# Designing a helical minibinder for a NifU N-terminal domain

A surface rich in glycine and alanine offers a binder few side chains to grip. This site, on the NIF system FeS cluster assembly NifU N-terminal domain-containing protein from the Microgenomates group, mixed such small residues with exposed hydrophobic groups and charges of both signs. The problem was to cover the nonpolar parts while accommodating the polar ones.

Target sequence: MSDDLYREEILEHYKHPHNFGELSKATVTVREANASCGDLIELQLLVRSGTIVKAKFKGVGCALSLATASILTDDIQGKTVGEALRFDEQQVIALLGTEVSPMRRKCVLLPLRALDKALEKISK

Starting binder, 67 residues: SPEERLEELKFTLKQMRGYAEVMRKYEREFREARRNGEPLSPQKVEEYRALLRKFRELGVEARRLAQ

Folding the sequences together gives this model.
């Protein structure tokens, strides 16, 4: 039952992603792609006083990539840049609440790579 | 059910519009590189080809759902 619930939640995030859209005044905008897969995420962050106040994303790709972006952008709002920089693959998989096959790991990693790139630009 | 097929068709068309939007961004970048006399990025060409493949796959699915 719990595994089915997590799958349904992932599908909901895919079909009705949270934080989908654009920020008119973003601190940073980044674009990341899985070159051979046709997946692409564009992530925008608004950062004030070292805290991620708002996150928005757009993209195309597989359900897992888009659902991960939706869930990740929910989780990082309210975190400091430092806290968000410590996010890794294991923490993202934990947020999804399901196992991720080696083949699907690139789908999960794409939004995380976009986050890392955005935070690096802020931190310089 | 016919209602499920219609919803699936609508979602497929929405995905296709997303792919088209992204592909237009790549096409603009390619035109700019051409104007500047620059070679196209092999990585971006590969990304574009993958987007085109996905777009075509969705087109086939949309036609199937519309029948």
């Amino acid at each position: 039952m719990s595994d089915d619930l997590y799958r349904e939640e992932i599908l909901e995030h895919y079909k009705h992603p949270h934080n989908f859209g654009e920020l008119s005044k973003a601190t940073v905008t980044v674009r990341e792609a899985n070159a051979s897969c046709g997946d692409l995420i564009e992530l925008q962050l608004l950062v004030r006083s070292g805290t991620i106040v708002k996150a928005k994303f757009k993209g195309v790709g597989c359900a897992l990539s888009l659902a991960t972006a939706s869930i990740l952008t929910d989780d990082i709002q309210g975190k400091t840049v430092g806290e968000a920089l410590r996010f890794d693959e294991q923490q993202v998989i934990a947020l999804l609440g399901t196992e991720v096959s080696p083949m699907r790991r690139k789908c999960v990693l794409l939004p995380l790579r976009a986050l890392d790139k955005a935070l690096e630009k802020i931190s310089k | 059910s016919p209602e499920e097929r219609l919803e699936e068709l609508k979602f497929t068309l929405k995905q296709m519009r997303g792919y088209a939007e992204v592909m237009r961004k790549y096409e603009r970048e390619f035109r700019e590189a051409r104007r500047n006399g620059e070679p196209l990025s092999p990585q971006k060409v590969e990304e574009y080809r993958a987007l085109l493949r996905k777009f075509r796959e969705l087109g086939v699915e949309a036609r199937r759902l519309a029948q």

All structures and binding outcomes here were computed, and none was checked by experiment. Each step mutated the incumbent, the best binder up to that point, and was compared with it.

## Step 1: G18→P

G18, in the binder's first helix, grazed target V60. With proline there, the design scored below the incumbent and had no reliable pose. Proline lacks a backbone NH and probably distorted the helix that supplied most of the contacts.

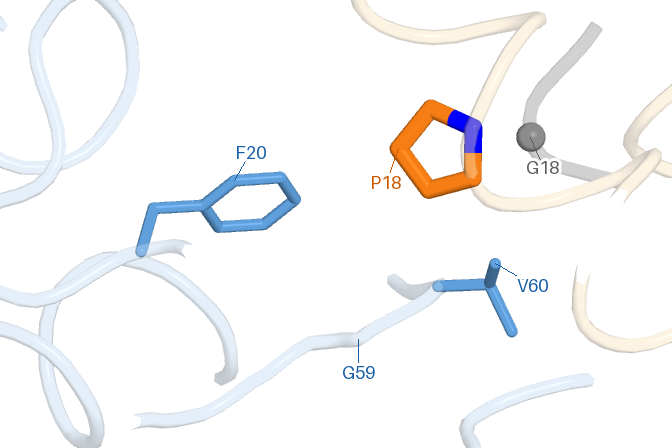
G18→P near target F20, G59 and V60, with the old side chain gray, the new one orange and target residues blue, as in all close-ups. Here and below, any dashes link polar atoms that lie close in one sampled model; the text goes by what most predictions agree on, which may be fewer bonds.

## Step 2: K54→I

On the second helix, K54 lightly touched target C37 and G38. Isoleucine was predicted to impair binding, and the complex could not be modelled with confidence. Such slight contacts explain little, though a branched hydrophobe may have suited this spot less than a flexible lysine.

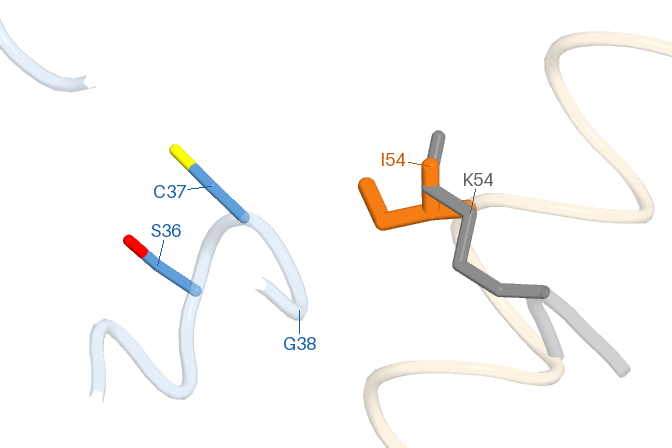
K54→I beside target S36, C37 and G38.

## Step 3: E21→K

E21, on the first helix, formed a salt bridge with target K58. Reversing its charge weakened the modelled interaction and left the pose uncertain. Repulsion between the two lysines was a likely cause.

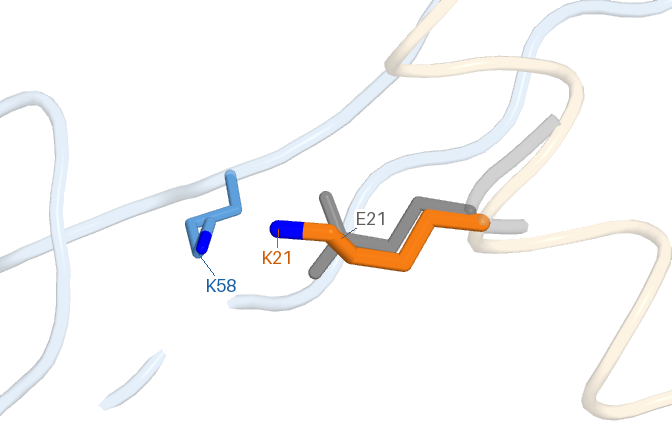
E21→K and target K58.

## Step 4: A50→G

A50, on the second helix, rested against target S36. The glycine variant scored above the starting design and became the incumbent. G50 only brushed target A35 and G38. Glycine usually costs helix stability, but removing the methyl group may have let the helix settle more comfortably against these small residues.

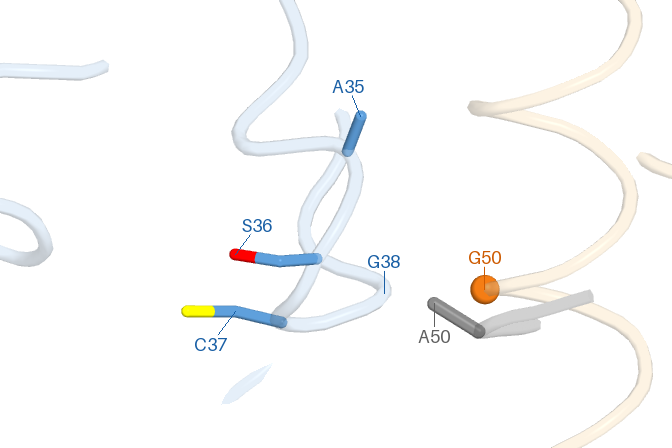
A50→G with target A35, S36, C37 and G38.

## Step 5: Q15→S

The binder's Q15, on the first helix, hydrogen-bonded to target Y14. Serine was predicted to impair binding, and no dependable pose emerged. Although also polar, it was probably too short to reach the tyrosine.

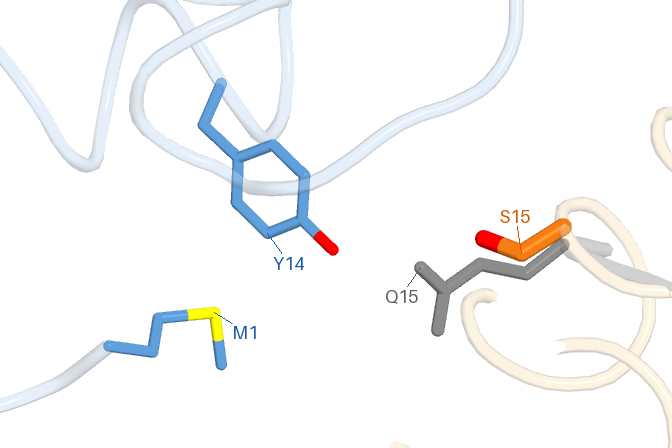
Q15→S near target M1 and Y14.

## Step 6: L51→F

L51, on the second helix, lay against target G38. Phenylalanine made the modelled interaction much stronger and was carried forward.

F51 kept the G38 contact and also reached target L40 and V60. Glycine leaves room above a strand, and the flat ring plausibly filled it while covering two hydrophobic neighbours. A close approach between like charges, binder E21 and target E22, also disappeared.

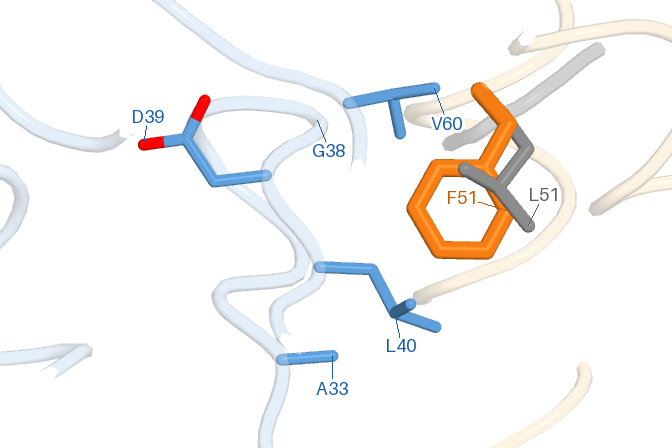
L51→F among target A33, G38, D39, L40 and V60.

## Step 7: E8→N/F11→S/Q15→L/F51→Y

Binder E8 formed a salt bridge with target K15, F11 packed against target Y14 and K15, and Q15 hydrogen-bonded to Y14. F51 covered target G38, L40 and V60.

The variant scored far below the incumbent, without a trustworthy pose. It gave up a charge, an aromatic ring and a hydrogen-bonding amide while adding a hydroxyl at position 51, so no single cause could be assigned.

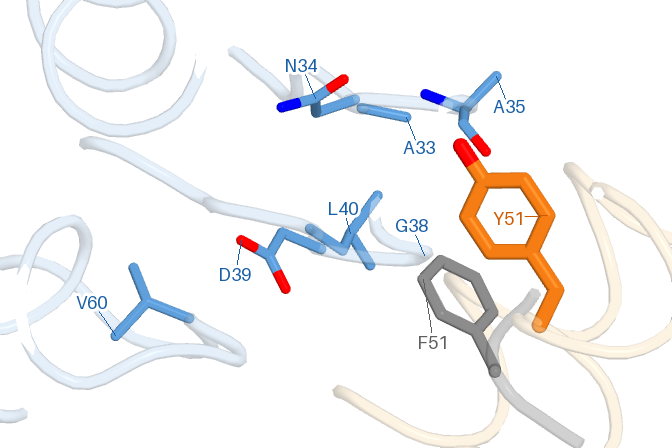
F51→Y with target A33, N34, A35, G38, D39, L40 and V60.

## Step 8: E8→D/F11→W/E21→M/F51→Y

Binder E8 and F11 engaged the target helix at K15, E21 by now only skimmed target K58, and F51 lay over the strands. These replacements were predicted to impair binding severely, and the pose was unresolved. Keeping an acid at 8 and an aromatic at 11 had not sufficed. The tyrosine shared with step 7 was a suspect, though neither step isolated it.

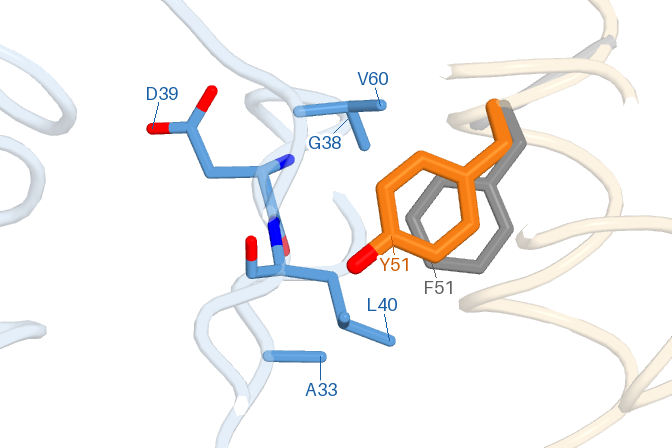
F51→Y overlaid on the earlier design's pose, with target A33, G38, D39, L40 and V60.

## Step 9: E47→L

E47, on the second helix, packed against target A33 and A35. With leucine, the modelled interaction got weaker.

L47 kept both contacts and added target N34, while binder E46 and K54 gained packing on A35 and C37. However, binder K25 and E29 lost their salt bridges to target E42 and R31, and binder Y26 left target L40. The binder apparently shifted toward its second helix's contacts at the expense of the first.

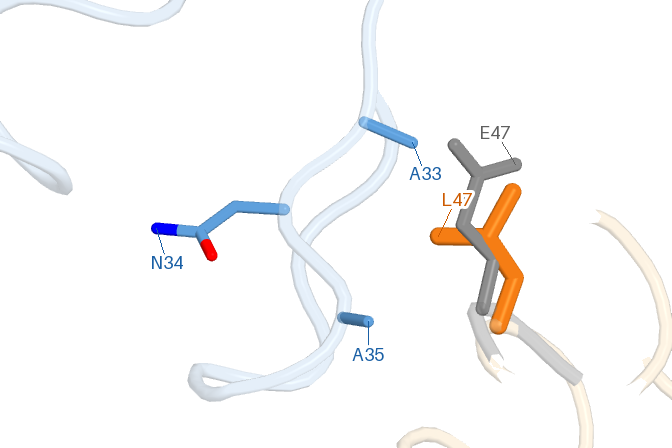
E47→L against target A33, N34 and A35.

## Step 10: E8→Q/F11→L/E21→D/E47→W

In the incumbent, E8 paired with target K15, F11 touched Y14 and K15, E21 grazed K58, and E47 met A33 and A35. The new combination scored lower.

Q8 and D21 had no lasting contacts, and L11 retained only K15. W47 added target L40 and binder E46 packed against A35, but binder Y26 lost L40, E29 lost R31, and Y19 lost a hydrogen bond to the target's G61 backbone. Tryptophan may have displaced Y26, although the other mutations could also have contributed.

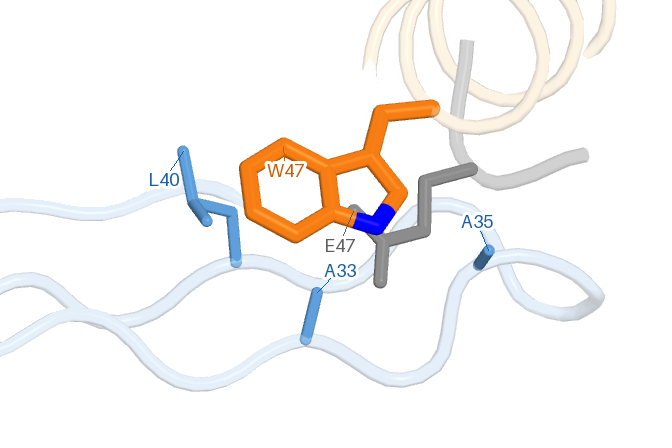
E47→W with target A33, A35 and L40.

## Step 11: F30→M/S41→D/K44→A/E46→A

Binder F30, on the first helix, and S41, in the loop, made no steady target contact. On the second helix, K44 sat near the like-charged target R31, and E46 brushed A35. Together the mutations were predicted to improve binding, and all four entered the incumbent.

Only A46 touched the target, still lightly at A35. Relief of the repulsion from R31 was a plausible reason, as was better helix stability from the alanines, but the effects were not separated.

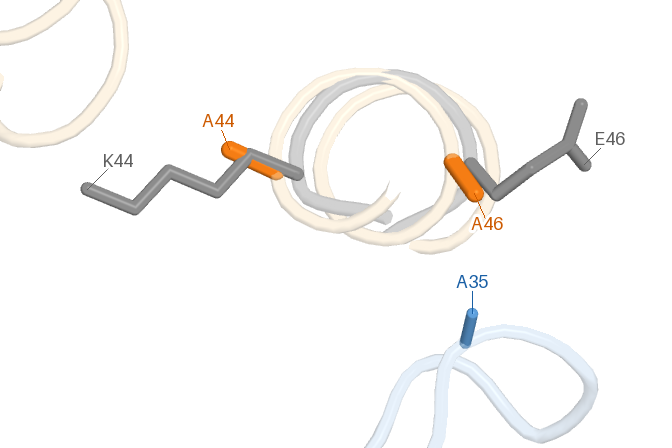
E46→A and K44→A, with target A35.

## Step 12: Y19→W/E29→I/F51→Y/K54→R

Binder Y19 hydrogen-bonded to the target's G38 backbone and packed against V60, while E29 paired with R31. F51 covered G38, L40 and V60, and K54 skimmed C37 and G38.

The modelled interaction became far weaker, with no credible pose. Removing Y19's hydroxyl and E29's charge could each have mattered, and tyrosine was again present at 51.

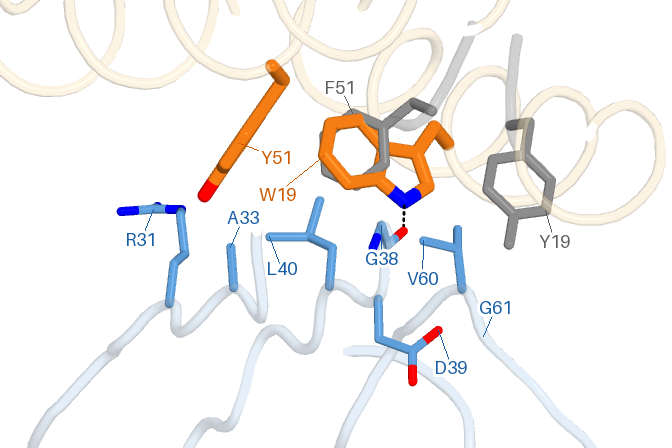
Y19→W and F51→Y with target R31, A33, G38, D39, L40, V60 and G61.

## Step 13: Y19→R/E21→D/E29→L/E47→R

Binder Y19 contacted target G38 and V60, E21 grazed K58, E29 paired with R31, and E47 lay against A33 and A35. This variant scored far below the incumbent and could not be placed reliably, even with F51 intact. Losing an aromatic contact and a salt bridge, while adding positive charge near target R31, offered several possible explanations.

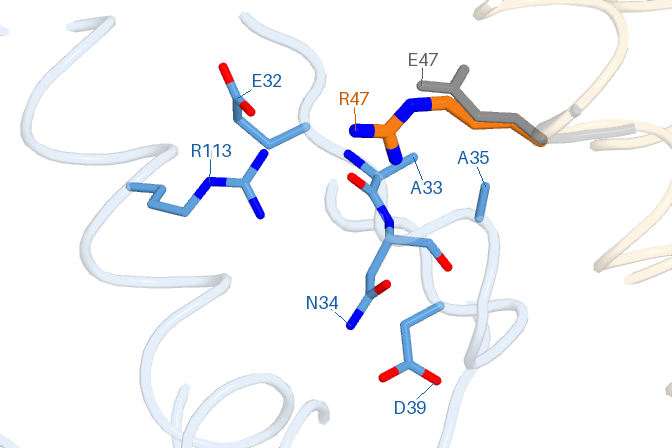
E47→R overlaid on the earlier design's pose, with target E32, A33, N34, A35, D39 and R113.

## Step 14: F51→Y

The ring of F51 sat on target G38, L40 and V60. Adding just a hydroxyl was predicted to impair binding greatly and left no convincing pose. The group probably met crowding, or was buried without a hydrogen-bond partner. This mutation could have been enough to account for steps 7, 8 and 12, so those steps revealed little about their other mutations.

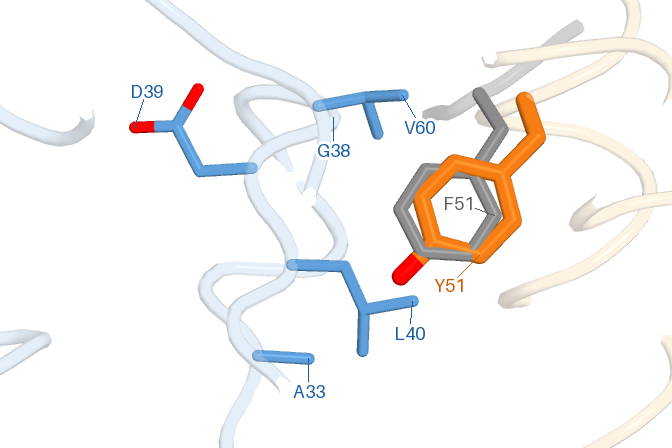
F51→Y among target A33, G38, D39, L40 and V60.

## Step 15: E29→Y

E29, on the first helix, formed a salt bridge with target R31. Tyrosine weakened the modelled interaction and made no persistent contact.

R31 instead paired with binder E47 and hydrogen-bonded to binder Y26. However, Y26 stopped packing on R31 and L40, and binder K25 lost target E42. The original salt bridge seemed to have helped hold this stretch of helix in place.

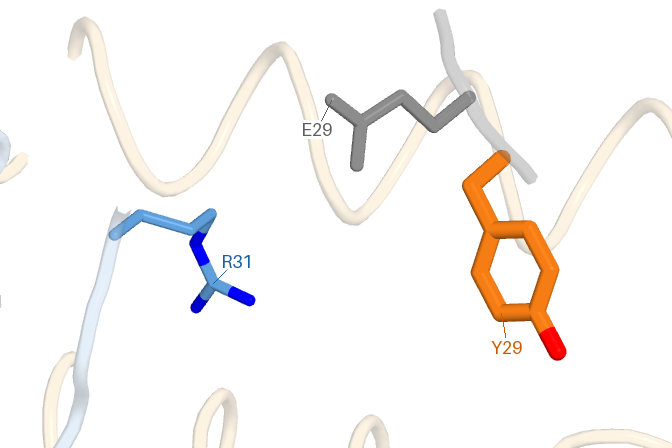
E29→Y and target R31.

## Step 16: M30→F/D41→S/F51→L/E57→A

Binder M30, D41 and E57 had no steady target contacts, whereas F51 spanned G38, L40 and V60. With three positions restored to their starting residues and alanine at 57, the design scored far below the incumbent. L51 reached only G38, and the other three still made no steady contact. Read alongside step 6, this pointed to the lost ring as the likely main cause.

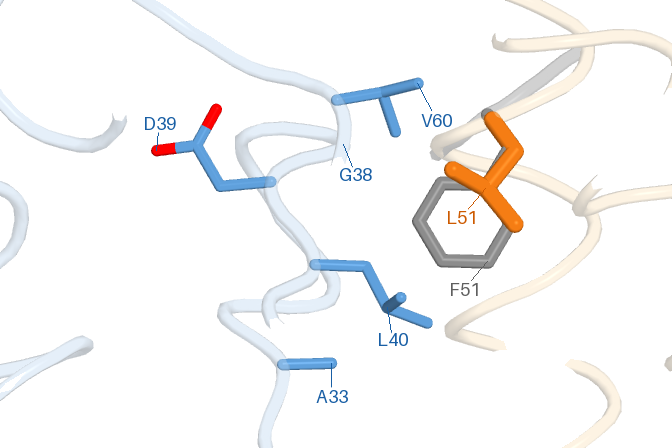
F51→L with target A33, G38, D39, L40 and V60.

## Step 17: E21→G

E21 only lightly touched target K58. Glycine left predicted binding essentially unchanged, and the incumbent was retained. G21 had no steady contact, so the acid appeared dispensable by this stage. That suggested step 3 had suffered from the added positive charge, although it was run on an earlier binder.

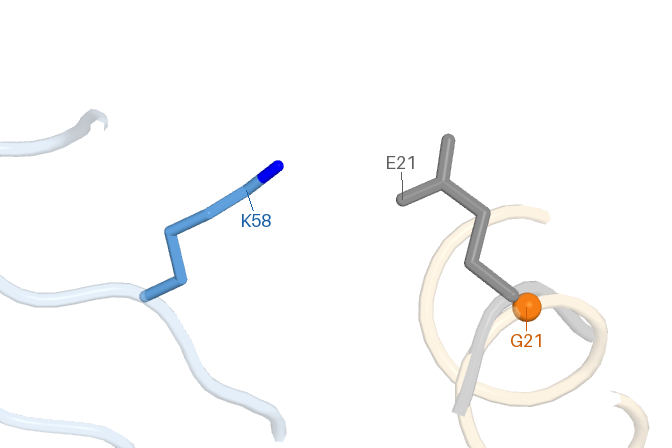
E21→G and target K58.

## The resulting binder

The best design came from step 11 and carried F30→M/S41→D/K44→A/E46→A/A50→G/L51→F. It scored far above the start and had a confidently predicted interface.

Final sequence: SPEERLEELKFTLKQMRGYAEVMRKYEREMREARRNGEPLDPQAVAEYRGFLRKFRELGVEARRLAQ

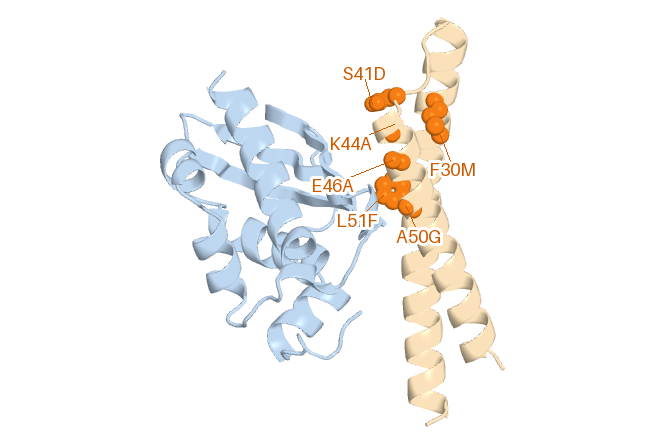
The final complex, with the target pale blue, the binder pale orange and side chains that differ from the start as orange spheres.

## What this target wants from a binder

The predictions most clearly favored phenylalanine at binder position 51, covering target G38, L40 and V60. Leucine reached less of this patch, and tyrosine was poorly tolerated. Binder Y19, V22 and Y26 added packing on the same strands, with Y19 also hydrogen-bonding to the G38 backbone, though none was tested alone.

Around that core, the models favored a long polar side chain at 15 for target Y14, an acid at 29 for R31, and glutamate over leucine at 47. The final interface also used binder F11 against target Y14 and K15, K25 against E42, and R53 against the S36 backbone. Glycine was preferred to alanine at 50.

The predictions argued against proline at 18, isoleucine at 54 and lysine at 21, near target K58. Less certainly, they also disfavored lysine at 44, near target R31. Extra local contacts were not favored when they came at the cost of the first helix's packing and salt bridges.